# Changing a nanobody against an IS200-like transposase

Our target was a transposase IS200-like domain-containing protein from Eubacteriales, possibly a single domain of it: MLLDLPQRKLQRLKNYDYSQNGAYFVTICTQKQLQLFGKIENKILVLNNAGRMVLDKFAQIPEFYPNISVDKFVVMPNHLHAILMIQRIRTAQGPFPTMQLSDYIHRFKVLTTKLYIEGVRKDSYPPFDKKVWQKSYHDHIIRNEVEYRKIWEYIAINPLKWELDKYYSE

Our starting binder was a 116-residue nanobody: QVQLQESGGGLVQAGGSLRLSCAASGNISSNSIMGWYRQAPGKEREFVAGIQGDLLIYADSVKGRFTISRDNAKNTVYLQMNSLKPEDTAVYYCAAIDFRRRARYWGQGTQVTVSS

Computed backbone of the complex, before any changes:
């Protein structure tokens, strides 16, 4: 048996100050829950070209922005889940502007929509219905370690229980 | 720091097989995505296959031909590539995305060439 979150690493999790920094569970869904990114068969995630683009661009967020990290995420056929950790901006830390969670999500949606449109034309992406993403996203502020661990486990198990997921469709 | 060392690339005829290995030094969590990307000349680096915990992830173009596996005792990820096609010709990069360390790590790459 492998645990994605083994015995809690006390120092790392205990040292995160939830009162001064942001920790968020986010869910970003495709318009009409269309399965634009691929499929799950027998607990194996098969990503089409669009799903690979989404995975790559979400994983790159910490490379573009110094004050955010992605602690856990998964790309599902019609949505993604993530834990995002946002450090408060300090004026001595560099040239990057102050950004809130909604700014990161907005920029991600804009970038991936642009790339999606190009992909429909030249890389066999599945067509979408007016929009790639729903206008909003779900977010939940993670306030402590117990909540963090529960959400971490949910994200880890979610693809293995896809047929039971509330976003599931054939 | 995490360092990744690939091996197993080479020249093979279409229909043949190769097995790539990627040994990681350092501590990589079971939650990280370890896997393989590839880059053909003039193209962007693209995802091929990965492992995240118990979840196996494949690009649809390789599903059924490539098999990814991991040996946790050796801290090594393998990519078994069967039924190779000339379109699989690329430099193959081992990658690790360690979410706890906010880092993506890349190997130096290994050339895979599939002749027709």
């Amino acid at each position: 048996m492998l645990l994605d979150l083994p015995q809690r690493k006390l120092q790392r999790l205990k040292n995160y100050d939830y009162s001064q920094n942001g920790a968020y569970f986010v869910t970003i869904c495709t318009q009409k829950q269309l399965q634009l990114f691929g499929k799950i068969e027998n607990k194996i995630l098969v990503l089409n070209n669009a799903g690979r683009m989404v995975l790559d661009k979400f994983a790159q967020i910490p490379e573009f922005y110094p004050n955010i990290s992605v602690d856990k995420f998964v790309v599902m056929p019609n949505h993604l889940h993530a834990i995002l950790m946002i450090q408060r901006i300090r004026t001595a830390q560099g040239p990057f502007p102050t950004m809130q969670l909604s700014d990161y999500i907005h920029r991600f949606k804009v970038l991936t929509t642009k790339l999606y449109i190009e992909g429909v034309r030249k890389d066999s992406y599945p067509p979408f219905d007016k929009k790639v993403w729903q206008k909003s996203y779900h977010d939940h502020i993670i306030r402590n370690e117990v909540e963090y661990r529960k959400i971490w486990e949910y994200i880890a198990i979610n693809p293995l229980k896809w047929e039971l997921d509330k976003y599931y469709s054939e | 720091q995490v360092q990744l060392q690939e091996s197993g690339g080479g020249l093979v005829q279409a229909g043949g097989s190769l097995r790539l290995s990627c040994a990681a030094s350092g501590n990589i969590s079971s939650n990280s995505i370890m896997g393989w990307y590839r880059q053909a000349p003039g193209k962007e680096r693209e995802f091929v296959a990965g492992i995240q915990g118990d979840l196996l992830i494949y690009a649809d173009s390789v599903k059924g031909r490539f098999t990814i596996s991991r040996d946790n005792a050796k801290n090594t990820v393998y990519l078994q590539m069967n039924s190779l096609k000339p379109e699989d010709t690329a430099v193959y990069y081992c990658a690790a995305i360690d979410f706890r360390r906010r880092a993506r790590y890349w190997g130096q790459g290994t050339q895979v060439t599939v002749s027709s």

Let's look at the site. The binder's CDR2 paired backbone to backbone with the target strand carrying L45 and L47. Its framework met the target's helical R52 and D56, while CDR1 and CDR3 reached the stretch from S69 to F73, and CDR3 also reached E63. Numbering runs sequentially along each chain, with no antibody scheme.

Every structure and every effect on binding here was computed, not measured.

## Q52E, R100S and R104K

Per the model, these changes together probably lowered affinity. Binder Q52 had hydrogen-bonded to the backbone of target F73, whereas glutamate formed a salt bridge with target K72. Serine at 100 still touched target K9, without arginine's like charge, and lysine at 104 kept the salt bridge to target E63. The lost backbone bond was one suspect, but we could not separate the changes, and the start remained the best design so far.

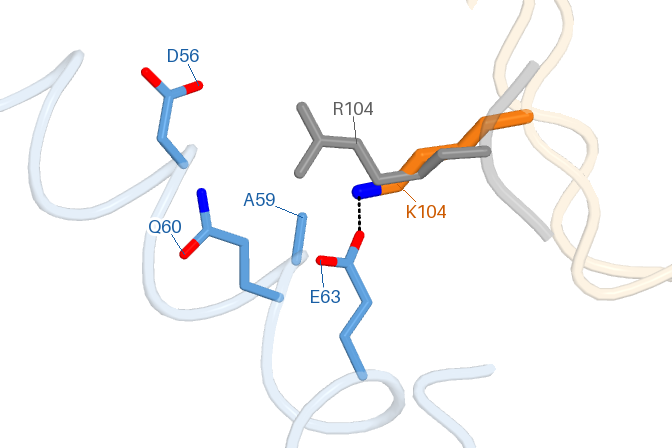
R104K near target D56, A59, Q60 and E63, with the old side chain gray, the new one orange and target residues blue. The close-ups each come from a single predicted structure, whose polar contacts are dashed; only those that persist from model to model count as bonds in the text.

## I97Q

Predicted binding with I97Q worsened sharply. In CDR3, isoleucine had only grazed target A59, and glutamine hydrogen-bonded to that residue's backbone. But target D56 lost its bond to binder Y37 and paired with binder R104, and binder L56 left target I44. The new bond may have come at the cost of disturbing its surroundings. We kept isoleucine.

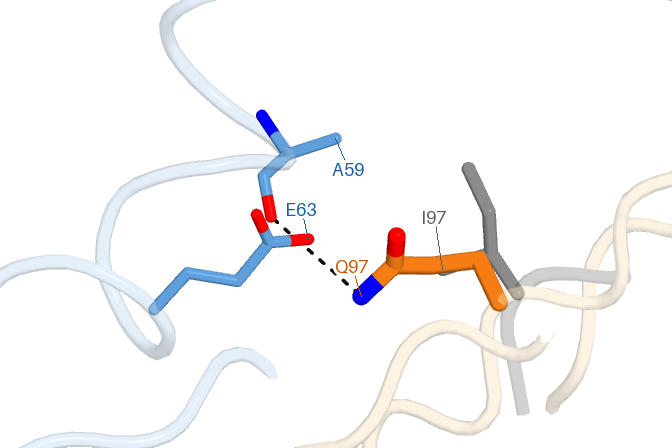
I97Q beside target A59 and E63.

## L55T

L55T in the binder's CDR2 weakened predicted binding. Leucine had rested against target L45 and P159. Threonine kept P159 and hydrogen-bonded to the backbone of target A156, but lost L45. Binder Y37 again gave up target D56 to R104, binder Q52 lost its bond to target F73, and binder L56 left target I44. A small polar group seemed a poor fit for this hydrophobic patch, and leucine stayed.

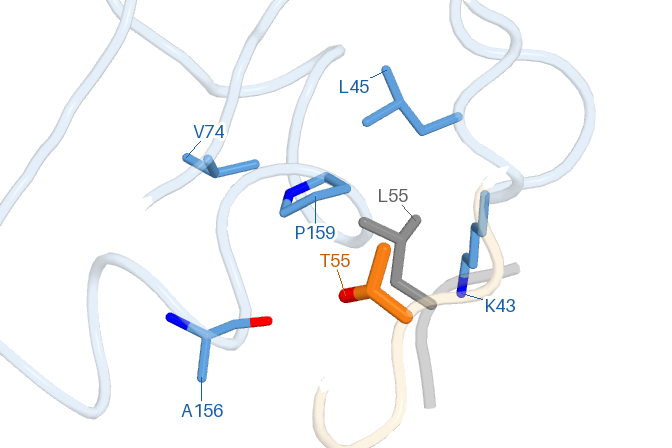
L55T among target K43, L45, V74, A156 and P159.

## R101Q

Per the model, R101Q probably did not alter affinity. Neither arginine nor glutamine at this CDR3 position made a lasting contact with the target, so there was little to gain or lose. We stayed with the starting design.

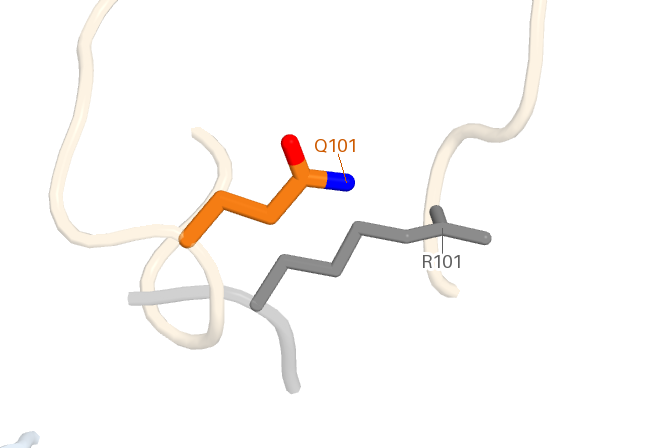
R101Q, with no target residue near enough to draw.

## N31F, Y58M and R100F

Computed binding with this mutant roughly held. Binder N31 had hydrogen-bonded to target D71 and K72 and touched W152, while phenylalanine found no steady partner. Methionine at 58 preserved tyrosine's contact with target I44 and its backbone bonds to L45 and L47, as you might expect for bonds that need no side chain. Phenylalanine at 100 lay against target R12 in place of K9. Gains and losses may have cancelled, and none of these changes was kept.

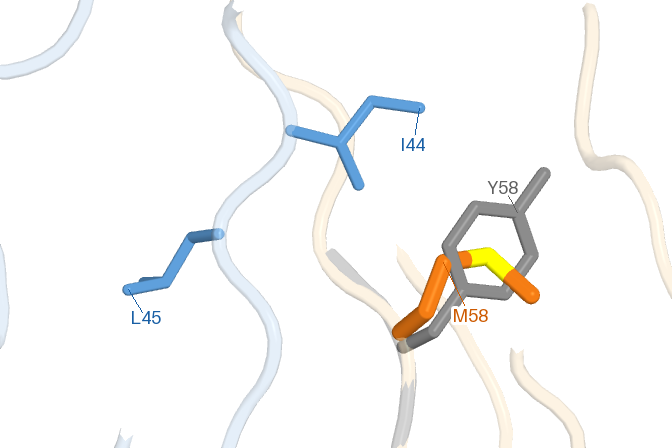
Y58M next to target I44 and L45.

## R101H

R101H left predicted binding essentially as it was. Histidine, like arginine and glutamine, had no steady hold on the target. A hydrogen bond appeared between binder N31 and target W152, to no evident benefit, so the start was still the best design so far.

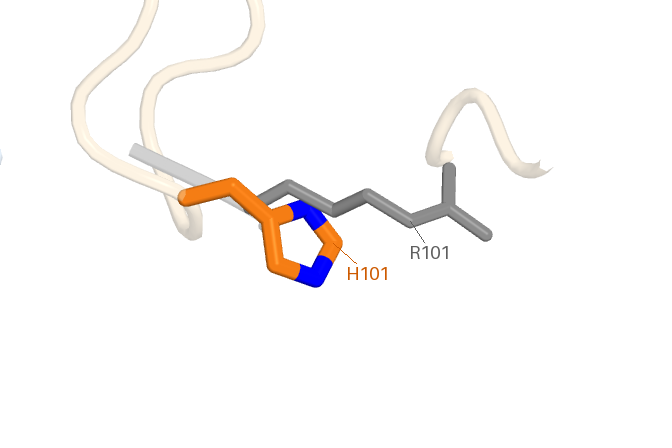
R101H, with no target residue within drawing range.

## I28L, M34I and F99L

Per the model, this trio probably boosted affinity. Positions 28 and 34, in CDR1, had no steady target contact before or after. In CDR3, F99 had lain against target V70, D71 and F73, and leucine kept V70 and F73 while trading D71 for A59. Binder N31 gained a backbone bond to target V70 and closer contact with D71, though binder L56 left target I44.

Leucine may have suited that nonpolar surface better than a rigid ring, or the CDR1 changes may have helped from within the nanobody. We could credit only the set, which became the best design so far.

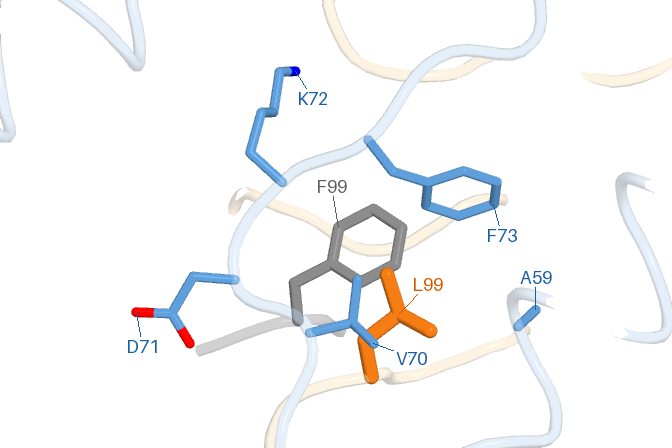
F99L against target A59, V70, D71, K72 and F73.

## N31D

Predicted binding with N31D improved. Asparagine had hydrogen-bonded to the backbone of target V70 and D71, and aspartate gave those bonds up and settled against target W152. Those contacts alone did not explain the gain, although a negative charge plausibly suited the nearby target K72. We carried D31 forward.

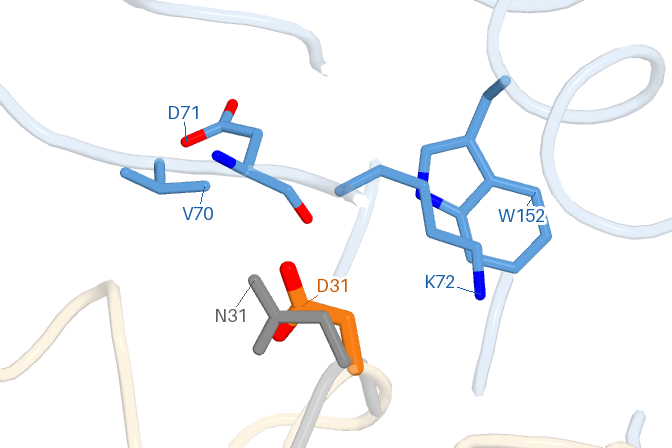
N31D near target V70, D71, K72 and W152.

## Q52N

Q52N in CDR2 greatly weakened computed binding. Asparagine offers the same amide as glutamine on a chain one carbon shorter, and it made no bond to the backbone of target F73, merely brushing K72 and A156. The binder shifted, and its I33 and L99 both lost F73 as well. Together with the earlier glutamate, this suggested that the position needed both reach and a hydrogen-bond donor. Glutamine stayed.

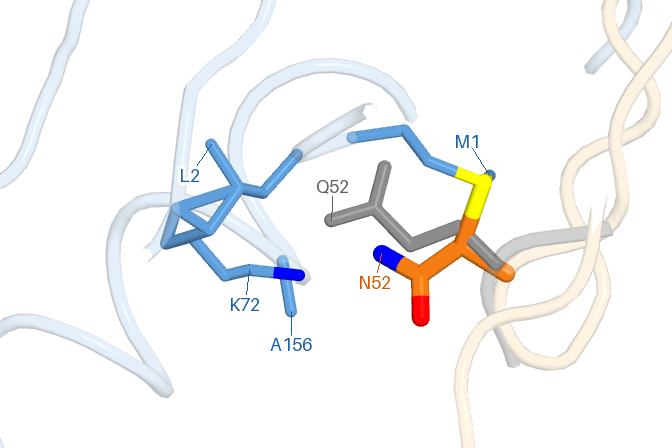
Q52N near target M1, L2, K72 and A156, with the old binder laid onto the new pose.

## I57G

Per the model, I57G probably lowered affinity a great deal. This CDR2 isoleucine had nestled against target L45 and L47, and with glycine the binder could not be placed reliably. Removing the side chain presumably left a hydrophobic gap and loosened the segment that paired with the target strand. We dropped the change.

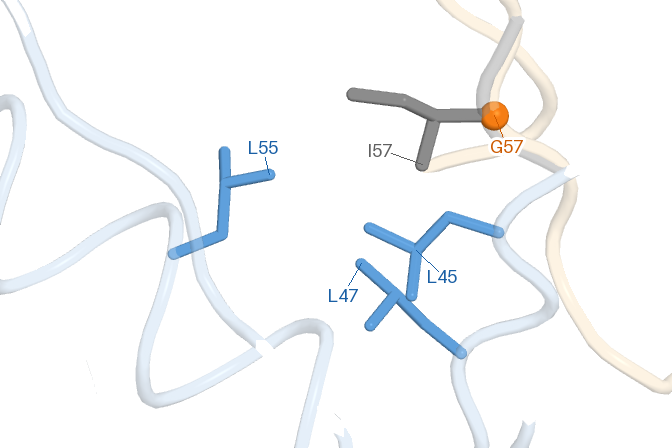
I57G by target L45, L47 and L55, with the mutant laid onto the earlier design's pose.

## L56Y

Modelled binding with L56Y held about level. Tyrosine lost leucine's contact with target I44 but retained the backbone pairing with target L45. Apparently the main chain mattered more than the side chain at this CDR2 position. The best design so far kept leucine.

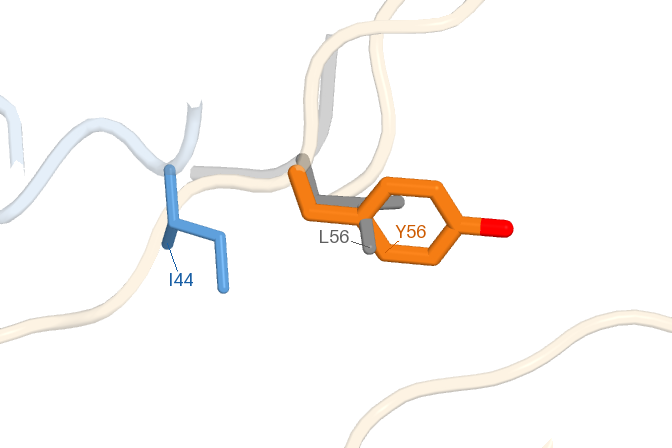
L56Y beside target I44.

## R100A, R101Y and R102L

These CDR3 changes weakened predicted binding severely, and no trustworthy complex emerged. Binder R100 had touched target K9, R101 had sat near the like-charged target R8, and R102 had leaned on target P62 while hydrogen-bonding to the backbone of P66 and I68. Leucine's side chain cannot make such bonds, so R102L was the natural suspect, though it was never tested alone. All of these arginines stayed for the next mutant to build on.

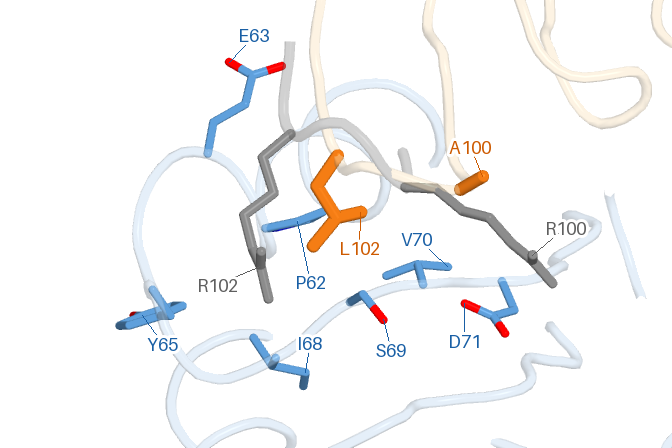
R102L and R100A near target P62, E63, Y65 and I68 through D71, with the mutant laid onto the earlier design's pose.

## R100P

Per the model, R100P probably raised affinity. Arginine had rested against target K9, itself positive. Proline lay against target D71, its backbone accepted a hydrogen bond from target R12, and binder R102 gained a bond to the backbone of target P62. Proline restricts the backbone, so it may have held CDR3 in a useful shape. Other uncharged replacements had brought no gain, though always in company with further changes. This became the best design so far.

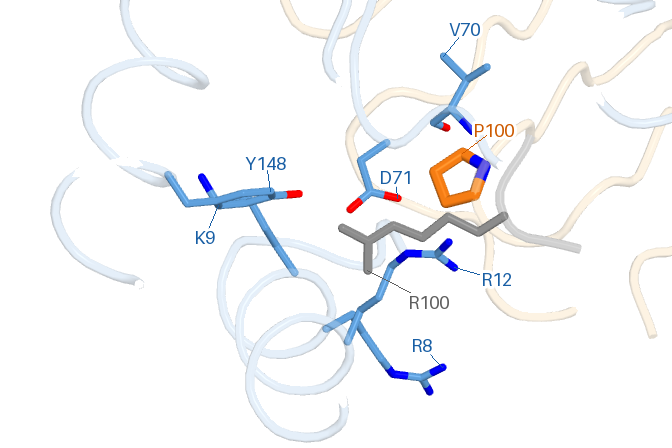
R100P among target R8, K9, R12, V70, D71 and Y148.

## I33Y

Predicted binding with I33Y worsened dramatically. This CDR1 isoleucine had sat against target F73, and with tyrosine there was no dependable placement of the binder. The larger, polar-tipped ring probably could not fit there, so we kept isoleucine.

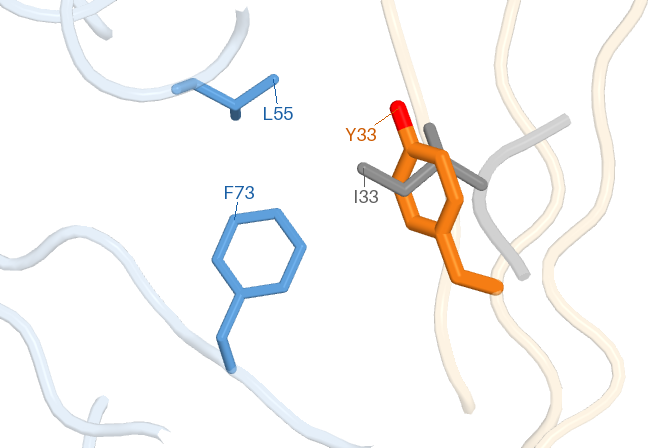
I33Y near target L55 and F73.

## R104D

R104D in CDR3 strongly weakened computed binding. Arginine's salt bridge with target E63 gave way to a close pair of negative charges. The binder shifted: its R102 took over E63 and lost the bond to target P62, while its L99 lost target A59 and V70. Repulsion was the likely cause, and arginine stayed.

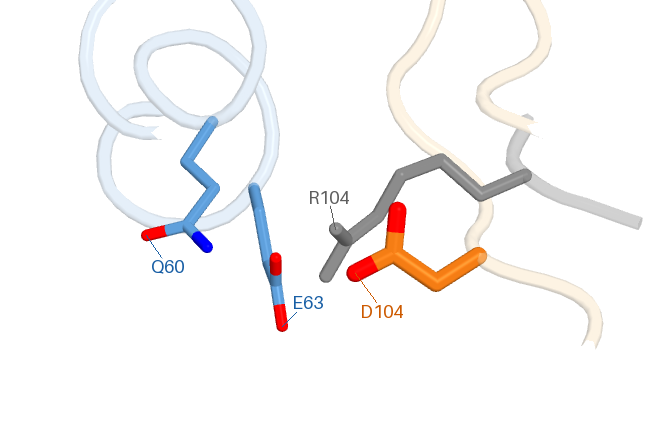
R104D near target Q60 and E63.

## I57Y, P100S and R104K

Per the model, this combination probably cut affinity drastically, leaving no credible bound arrangement. Binder I57 had contacted target L45 and L47, P100 had engaged R12 and D71, and R104 had paired with E63. Serine and lysine had appeared together before in a mutant that still docked, which cast suspicion on the bulky tyrosine. But the background differed and proline was now lost too, so blame remained uncertain. We kept none of these changes.

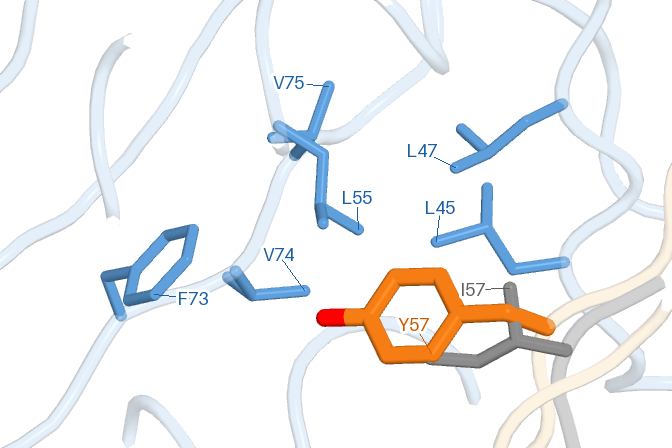
I57Y among target L45, L47, L55, F73, V74 and V75.

## The resulting design

The best design overall carried I28L, N31D, M34I, F99L and R100P: QVQLQESGGGLVQAGGSLRLSCAASGNLSSDSIIGWYRQAPGKEREFVAGIQGDLLIYADSVKGRFTISRDNAKNTVYLQMNSLKPEDTAVYYCAAIDLPRRARYWGQGTQVTVSS

It was predicted to bind far better than the start, with a confidently modelled interface in which binder D31 formed a salt bridge with target K72.

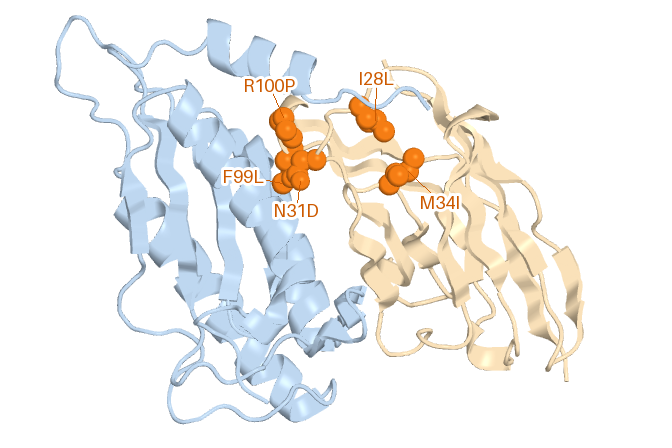
The whole final complex, with the target pale blue, the binder pale orange and side chains that differ from the start as orange spheres.

## What this target wants

So what did the predictions favor? First came a CDR2 paired with the target strand at L45 and L47, supported by leucine at binder position 55 and isoleucine at 57. Around target F73, they favored isoleucine at binder 33, glutamine at 52 to reach the backbone, and leucine at 99, though that arrived with other changes.

Around this core, they favored aspartate at binder 31 near target K72 and W152, proline at 100 near R12 and D71, and a positive side chain at 104 facing E63. The final model also had binder R102 bonded to the target backbone between P62 and I68, and framework Y37 and E46 holding target D56 and R52, though none of these was changed alone. Binder positions 56 and 101 tolerated the replacements tried.

The predictions argued against a shorter side chain at binder 52, glycine at 57, an aromatic ring at 33 and perhaps 57, and a negative charge at 104. They also disfavored polar replacements at 55 and 97, where a new hydrogen bond came with lost contacts elsewhere.